A lone arginine provides the only positive charge on the helical surface studied here, which otherwise consists of small or hydrophobic residues, a threonine and a pair of aspartates. The surface belongs to a plasmid stabilization system protein from Clostridia, and the binder is a 76-residue helical minibinder. All structures and binding outcomes described here are predicted by computation, and none is measured.

Target sequence: MQYRLRVTREASEDVTGLAGYIARKFANIDAALNFLDKYDKEVQRLTNFPFGYRGVSFEYRGYEIRIKSFGTYNVFFTVDIAEKQVFVLRVLKDRQDWKTILGSQDEYHFE

Starting binder sequence: MTADEKKALLRRYIRELSVIVAENPQFPPATLKKIRHIIILLKGELADLENNPGGEVEAELIFALYELGLRVARGE

In silico complex, binder last:
Amino acid sequence: MQYRLRVTREASEDVTGLAGYIARKFANIDAALNFLDKYDKEVQRLTNFPFGYRGVSFEYRGYEIRIKSFGTYNVFFTVDIAEKQVFVLRVLKDRQDWKTILGSQDEYHFE
Amino acid sequence: MTADEKKALLRRYIRELSVIVAENPQFPPATLKKIRHIIILLKGELADLENNPGGEVEAELIFALYELGLRVARGE
Repeated sequence: MQYRLRVTREASEDVTGLAGYIARKFANIDAALNFLDKYDKEVQRLTNFPFGYRGVSFEYRGYEIRIKSFGTYNVFFTVDIAEKQVFVLRVLKDRQDWKTILGSQDEYHFE
Repeated sequence: MTADEKKALLRRYIRELSVIVAENPQFPPATLKKIRHIIILLKGELADLENNPGGEVEAELIFALYELGLRVARGE
């Protein structure tokens, strides 16, 4: 069973910023490319079994926001069971204050 | 190199690599993915300059990203 993946502009900007930070901080383009490759694989896995991840105490448009971790990063997403869609809302480092970020954001933009 | 010159260079490199991807769908999927990831990194540098004009985006990183994109497109 495979869900369709929808990624918000906000999540895309998060990923771009994280990859750029890795490239600059470690002077290592390969590390940044590996991060992007791993991110792509992790979000693809969401489309196969999105229910295997716990919710957090926030919702987007009535959908529970769930969390998938990989390395030191967290993917925040919602699942629309009726339409078989996964919406990736944000991608943040695990030490970012995601509670404040998710709690203060009520609109997302799809590209 | 000034921030404006760096932005212009980044926009040009993003456009050129994007055209390569669009015009060469016959490239191996792994090759196209790698070029797209390099474009993402270039876009990130551009966004940093646009959001922080006094920030320090190194020209050497911009050149290295573009050169790697061209090497990948050549099959190297």

In the starting model, binder helix 2 runs across the site. Its Lys33 and His37 meet target Asp37 and Asp40, its Lys34, Ile40 and Leu41 rest on the mostly hydrophobic middle, and its Glu45 pairs with target Arg24. From helix 3, Leu61 and Leu65 cover target Ile29. Each variant carries substitutions in the binder and is compared with the current lead, initially the starting design.

## Variant 1: Ala64Glu

Ala64Glu scores about level with the starting design, which remains the current lead. Position 64, on helix 3, only grazes target Ile29 as either alanine or glutamate, so it probably lies far enough out to tolerate a charge. Binder Glu45 stops packing against target Arg24, with no evident net cost.

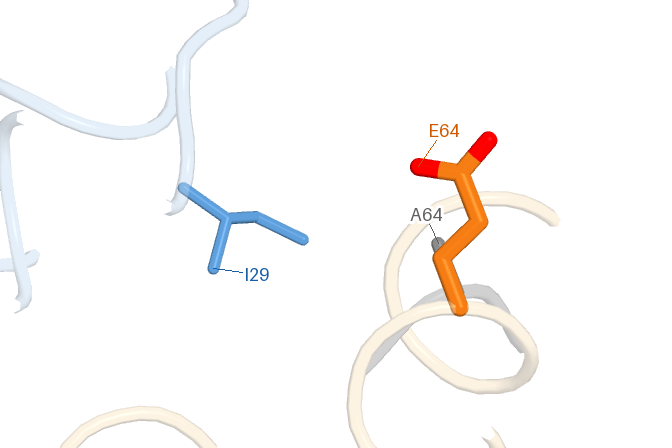
Ala64Glu beside target Ile29, with the old side chain in gray, the new one in orange and target residues in blue. The close-ups each come from a single predicted structure, whose polar contacts are dashed; the text goes by what most predictions agree on, which may be fewer bonds.

## Variant 2: Lys33Ser

Lys33Ser is favored by the calculation and becomes the current lead. The lysine on helix 2 forms a salt bridge with target Asp37, whereas the short serine merely brushes target Asp40. Packing between binder Glu45 and target Arg24 is also lost. These contacts do not explain the gain, but they suggest that this salt bridge is dispensable.

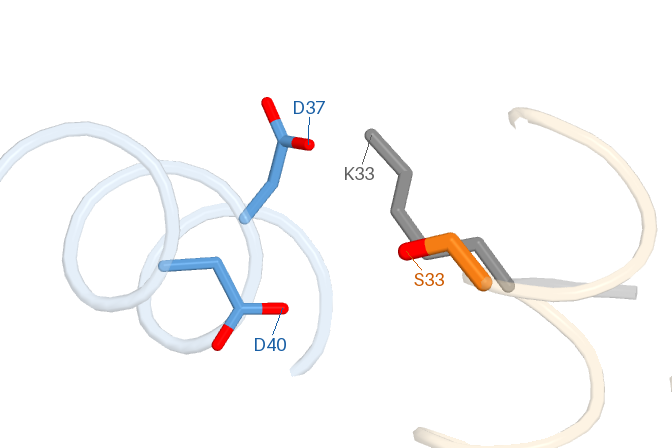
Lys33Ser with target Asp37 and Asp40.

## Variant 3: Lys34Leu

With Lys34Leu, predicted affinity decreases sharply, and the substitution is dropped. In the current lead, this helix 2 lysine makes only glancing contact with target Leu33. Leucine might seem a natural partner for that residue, yet the variant cannot be placed reliably on the target. The small original contact does not account for so large an effect.

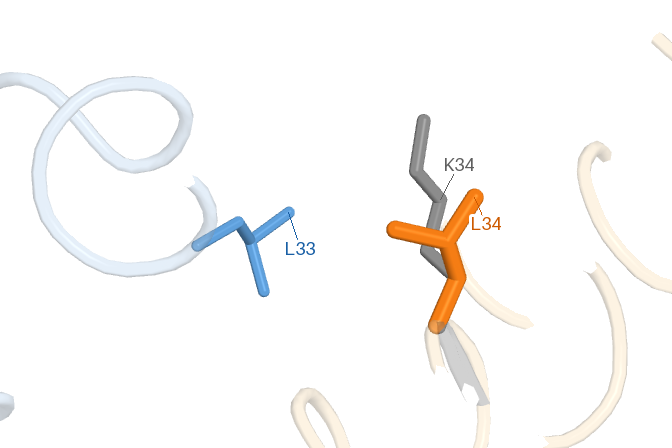
Lys34Leu overlaid on the earlier design's pose, near target Leu33.

## Variant 4: Lys34Leu + Glu45Tyr + Leu61His

Lys34Leu + Glu45Tyr + Leu61His scores far below the current lead and is discarded. No dependable binding arrangement emerges. Tyrosine removes the charge that pairs binder position 45 with target Arg24, and histidine puts a polar ring where Leu61 covers target Ile29. Either could be harmful, but Lys34Leu alone has a similar result, so neither can be judged here.

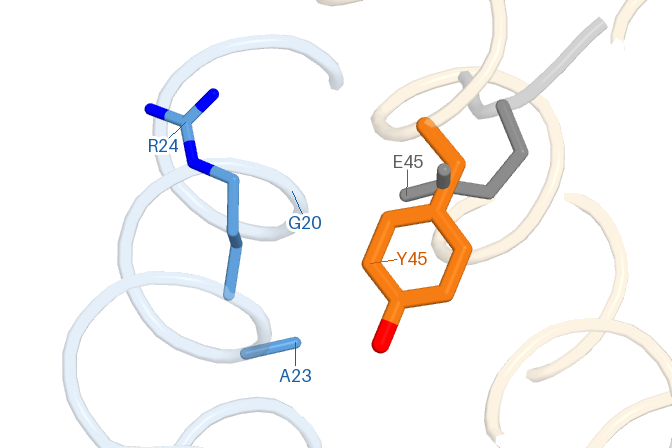
Glu45Tyr with target Gly20, Ala23 and Arg24.

## Variant 5: Leu41Met

The calculation disfavors Leu41Met, and leucine is retained. From the middle of helix 2, Leu41 nestles among target Ala19, Ala32, Leu33 and Leu36. Methionine keeps the other contacts but loses Ala19. Both side chains are hydrophobic, so the likely difference is shape, with branched leucine filling this hollow more completely than a linear, flexible chain.

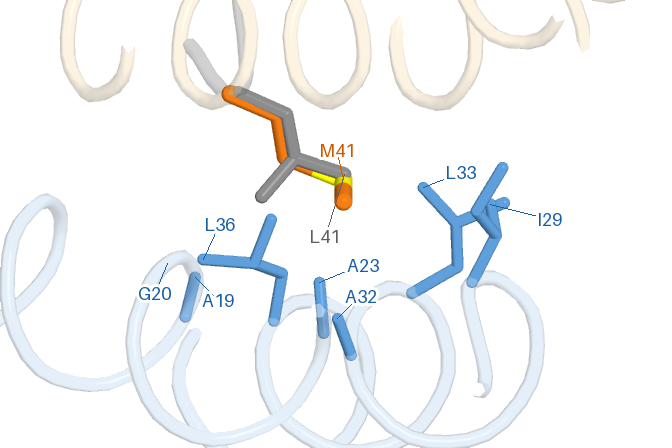
Leu41Met among target Ala19, Gly20, Ala23, Ile29, Ala32, Leu33 and Leu36.

## Variant 6: Ala30Ser + Phe63Asn

Ala30Ser + Phe63Asn leaves predicted affinity essentially unchanged and is not carried forward. Neither position 30 on helix 2 nor position 63 on helix 3 touches the target consistently, before or after substitution. The neutral result is in keeping with their location outside the interface.

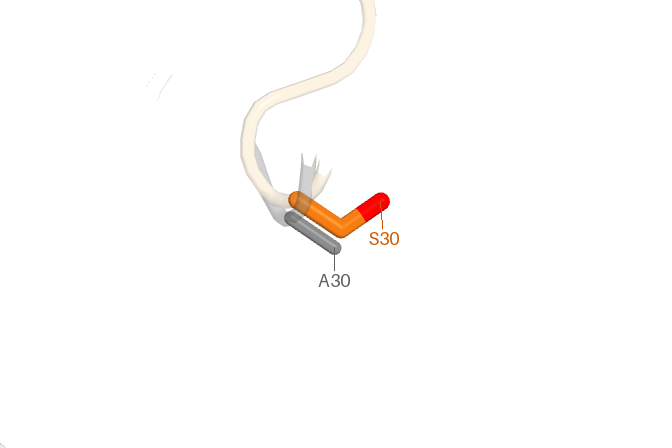
Ala30Ser, with no target residue close enough to be drawn.

## Variant 7: Leu41Asp

Leu41Asp is strongly disfavored by the calculation, and the current lead stands. The leucine's seat among target Ala19, Ala32, Leu33 and Leu36 gives way to a model with no well-defined placement. Aspartate would have to shed its water in a nonpolar hollow that offers no compensating charge, a plausible reason for a penalty greater than that of methionine.

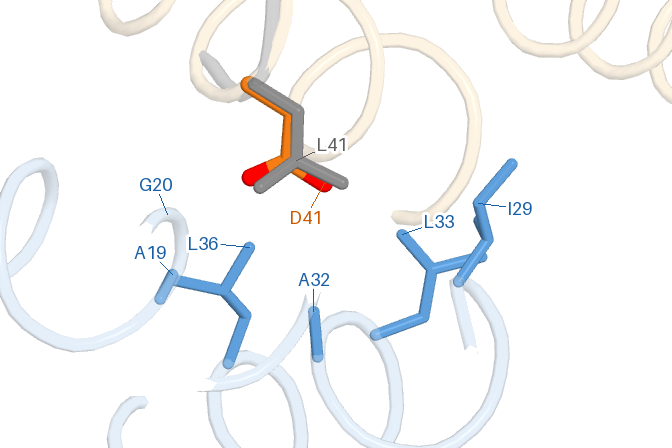
Leu41Asp overlaid on the earlier design's pose, with target Ala19, Gly20, Ile29, Ala32, Leu33 and Leu36.

## Variant 8: Asp48Phe

With Asp48Phe, predicted affinity increases sharply, and this variant becomes the current lead. Asp48, late in helix 2, has no lasting contact with the target, despite a charge that could complement Arg24. Phenylalanine packs against that arginine, and binder Glu45 regains its own packing there. An aromatic face can rest on arginine's aliphatic stem or attract its flat, charged tip through a cation–π interaction, and either may contribute.

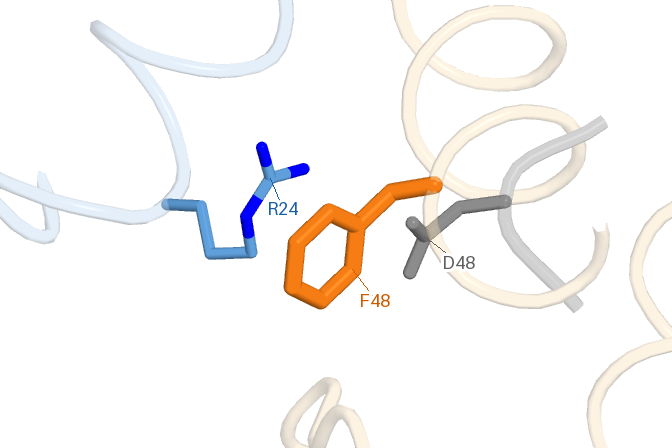
Asp48Phe with target Arg24.

## Variant 9: Phe48Gln + Glu56Arg

Phe48Gln + Glu56Arg scores below the current lead and is set aside. Glutamine still lies against target Arg24 but offers no ring, and binder Glu45 loses its packing there. Loop position 56 skims Arg24 as either residue, although the substitution brings a like charge near it. Both changes could plausibly cost something, and their effects cannot be separated.

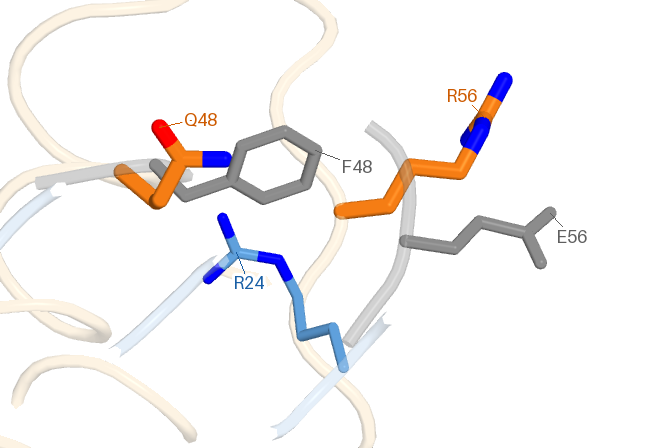
Phe48Gln + Glu56Arg with target Arg24.

## Variant 10: Lys43Arg

The calculation shows no clear preference between Lys43Arg and the current lead, so lysine stays. Both residues reach from helix 2 to make marginal contact with target Thr16. Exchanging one long, positive side chain for another apparently matters little at this edge of the interface.

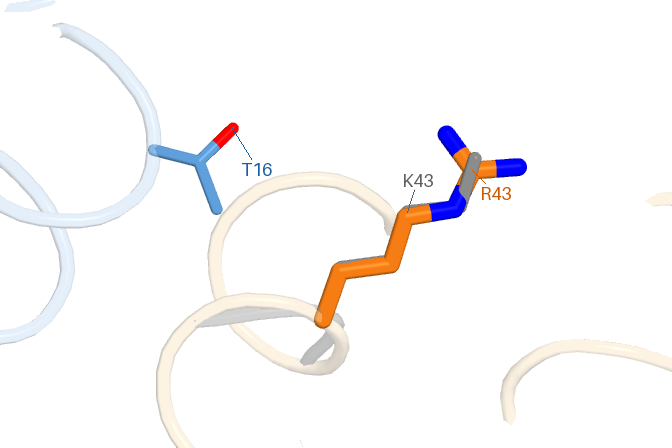
Lys43Arg beside target Thr16.

## Variant 11: Ile38Pro + Glu56Arg

Predicted affinity decreases steeply with Ile38Pro + Glu56Arg, and neither substitution is kept. Binder position 38 loses its light touch on target Leu33, position 56 loses its light touch on target Arg24, and Glu45 no longer packs on that arginine. Proline lacks a backbone hydrogen-bond donor and may distort helix 2 in the middle of its binding stretch. That is a reasonable suspicion, but neither substitution is tested alone.

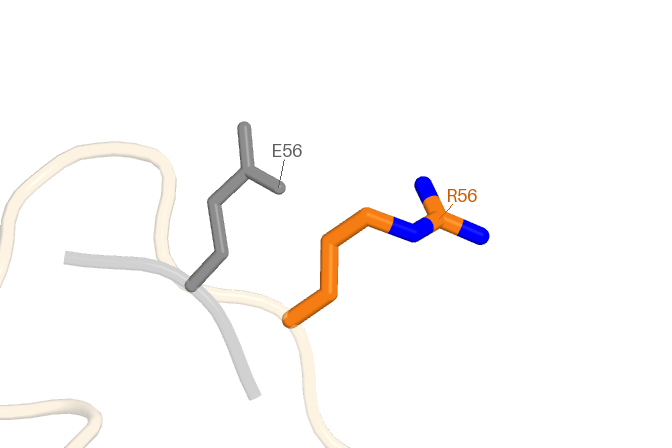
Glu56Arg, with no target residue near enough to be shown.

## Variant 12: Ile40Met

Ile40Met scores far below the current lead and is not adopted. On helix 2, both side chains pack against target Thr16 and Leu36, and binder Ile38 even gains packing on target Leu33. The contacts therefore leave the drop unexplained. One possibility is that compact, β-branched isoleucine fits this spot in a way that a longer side chain cannot.

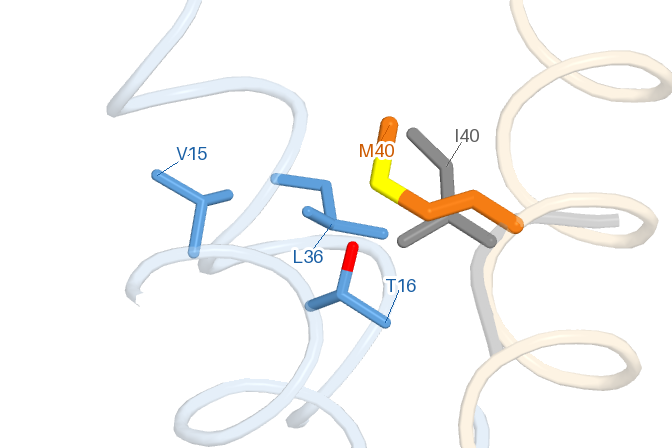
Ile40Met with target Val15, Thr16 and Leu36.

## Variant 13: Ile39Lys + Leu65Ile

The calculation favors Ile39Lys + Leu65Ile, and both substitutions enter the current lead. Position 39 on helix 2 stays clear of the target, while Ile65 on helix 3 packs against target Ile29 as the leucine does. A new salt bridge appears between binder Arg36 and target Asp40. The gain could reflect that pairing, a better fit at Ile29 or added positive charge near an acidic surface, and it cannot be assigned to either substitution.

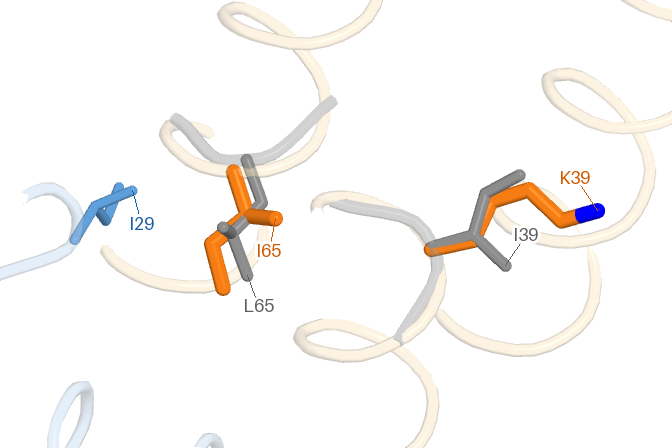
Leu65Ile and Ile39Lys, with target Ile29.

## Variant 14: Lys34Gln + Ile40Tyr + Ile65Val

Lys34Gln + Ile40Tyr + Ile65Val is heavily disfavored by the calculation, leaving the current lead in place. Binder position 34 has no persistent target contact in either model. Tyr40 still meets target Thr16 and Leu36, and the smaller Val65 still meets target Ile29. With the partners unchanged, the cause is unresolved, although positions 34 and 40 have each proved sensitive to a single substitution.

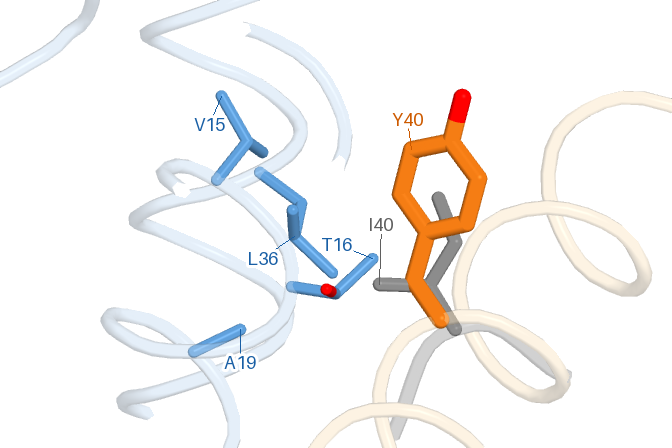
Ile40Tyr with target Val15, Thr16, Ala19 and Leu36.

## Variant 15: Arg15Tyr + Ser33Arg + Pro53Ala

Arg15Tyr + Ser33Arg + Pro53Ala scores above the current lead and replaces it. Position 15 on helix 1 and position 53 in the loop remain out of contact with the target. Ser33 has no regular contact by this stage, whereas Arg33 just reaches target Asp37 and Asp40. Its charge suits them, but the contact is faint and serine is favored over lysine earlier, so indirect effects of the other substitutions may matter as much.

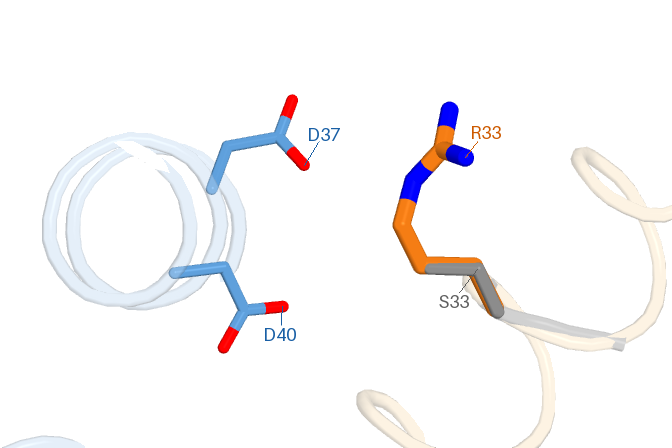
Ser33Arg with target Asp37 and Asp40.

## Variant 16: His37Asp

His37Asp decreases predicted affinity, so histidine is kept. Binder His37, on helix 2, packs against target Leu36 and Asp37 and hydrogen-bonds to target Asp40. The new aspartate retains the Leu36 contact but loses the hydrogen bond and sets a negative charge close to both target aspartates. Repulsion and the missing bond together offer a likely explanation.

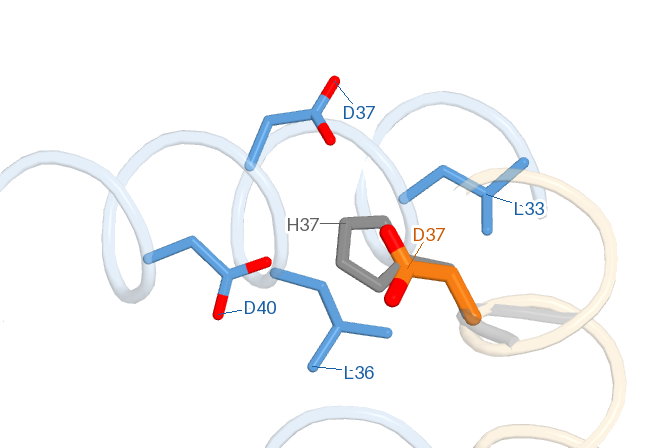
His37Asp with target Leu33, Leu36, Asp37 and Asp40.

## Variant 17: Phe48Met

Phe48Met falls far below the current lead in the calculation and is dropped. Methionine still packs against target Arg24, but binder Glu45 loses its packing on target Gly20 and Arg24, and binder Leu61 loses its packing on Arg24. New contact between binder Ile38 and target Leu33 does not compensate. Hydrophobicity alone seems insufficient at position 48, where the rigid ring may help organize the neighboring contacts.

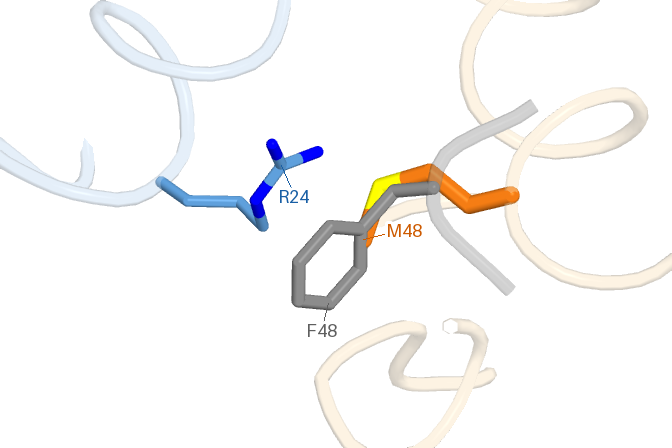
Phe48Met with target Arg24.

## Variant 18: Ala64Ser + Ile65Asn

Ala64Ser + Ile65Asn is disfavored by the calculation and is not carried forward. On helix 3, Ser64 grazes target Ile29 as alanine does, and Asn65 still packs against it. Binder Leu41 and Leu68 gain contact with Ile29 and Leu61 with target Ala23, while Glu45 loses target Gly20. Since position 64 tolerates glutamate, the polar asparagine against a hydrophobic partner is the likelier cause, though it is not isolated.

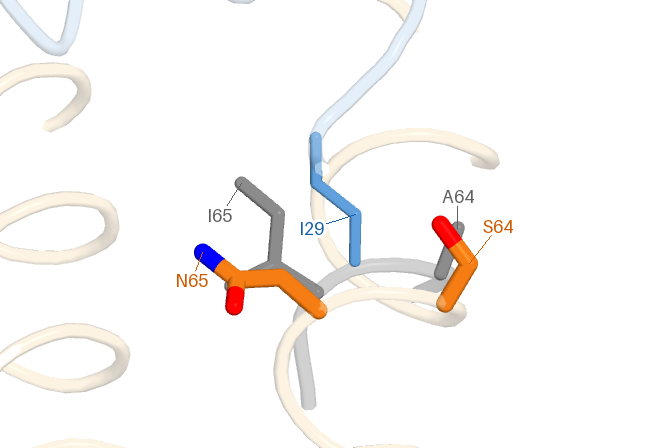
Ile65Asn and Ala64Ser, with target Ile29.

## Final design and requirements of the site

The best design overall is variant 15, which differs from the start by Arg15Tyr + Lys33Arg + Ile39Lys + Asp48Phe + Pro53Ala + Leu65Ile. It scores far above the starting design, and its interface is predicted with confidence.

Final binder sequence: MTADEKKALLRRYIYELSVIVAENPQFPPATLRKIRHIKILLKGELAFLENNAGGEVEAELIFAIYELGLRVARGE

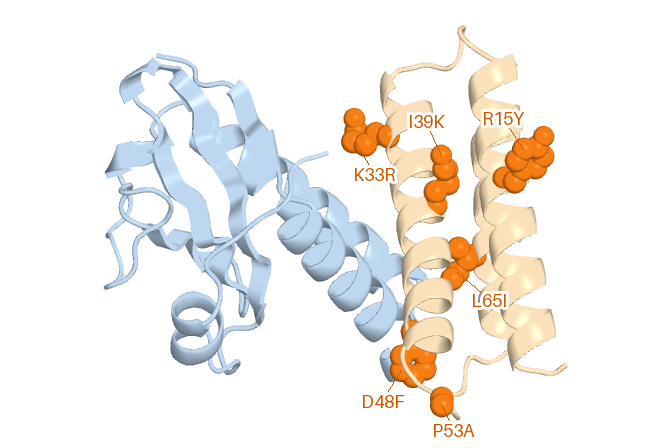
The whole final complex, with the target in pale blue, the binder in pale orange and the side chains that differ from the start as orange spheres.

The predictions favor branched hydrophobic side chains at the center of the interface: binder Leu41 among target Ala19, Ala32, Leu33 and Leu36, and binder Ile40 against target Thr16 and Leu36. Methionine is disfavored at both positions, and aspartate strongly so at 41. Binder Leu61 and Ile65 give target Ile29 a nonpolar cover, which is probably best preserved.

At target Arg24, the predictions favor an aromatic ring at binder position 48, the clearest gain from any single substitution. The ring works alongside the Glu45 salt bridge and packing from Leu61. At the acidic end, they favor a hydrogen-bonding histidine over aspartate at binder position 37, and the best design also pairs binder Arg36 with target Asp40.

Changes at binder positions 30, 43, 63 and 64 make little difference in the variants that test them outside other interface changes. The calculations argue against leucine at position 34, negative charge facing the target aspartates and, less certainly, proline within helix 2. Above all, they favor side chains of the appropriate shape, because touching the same target residues does not ensure the same predicted affinity.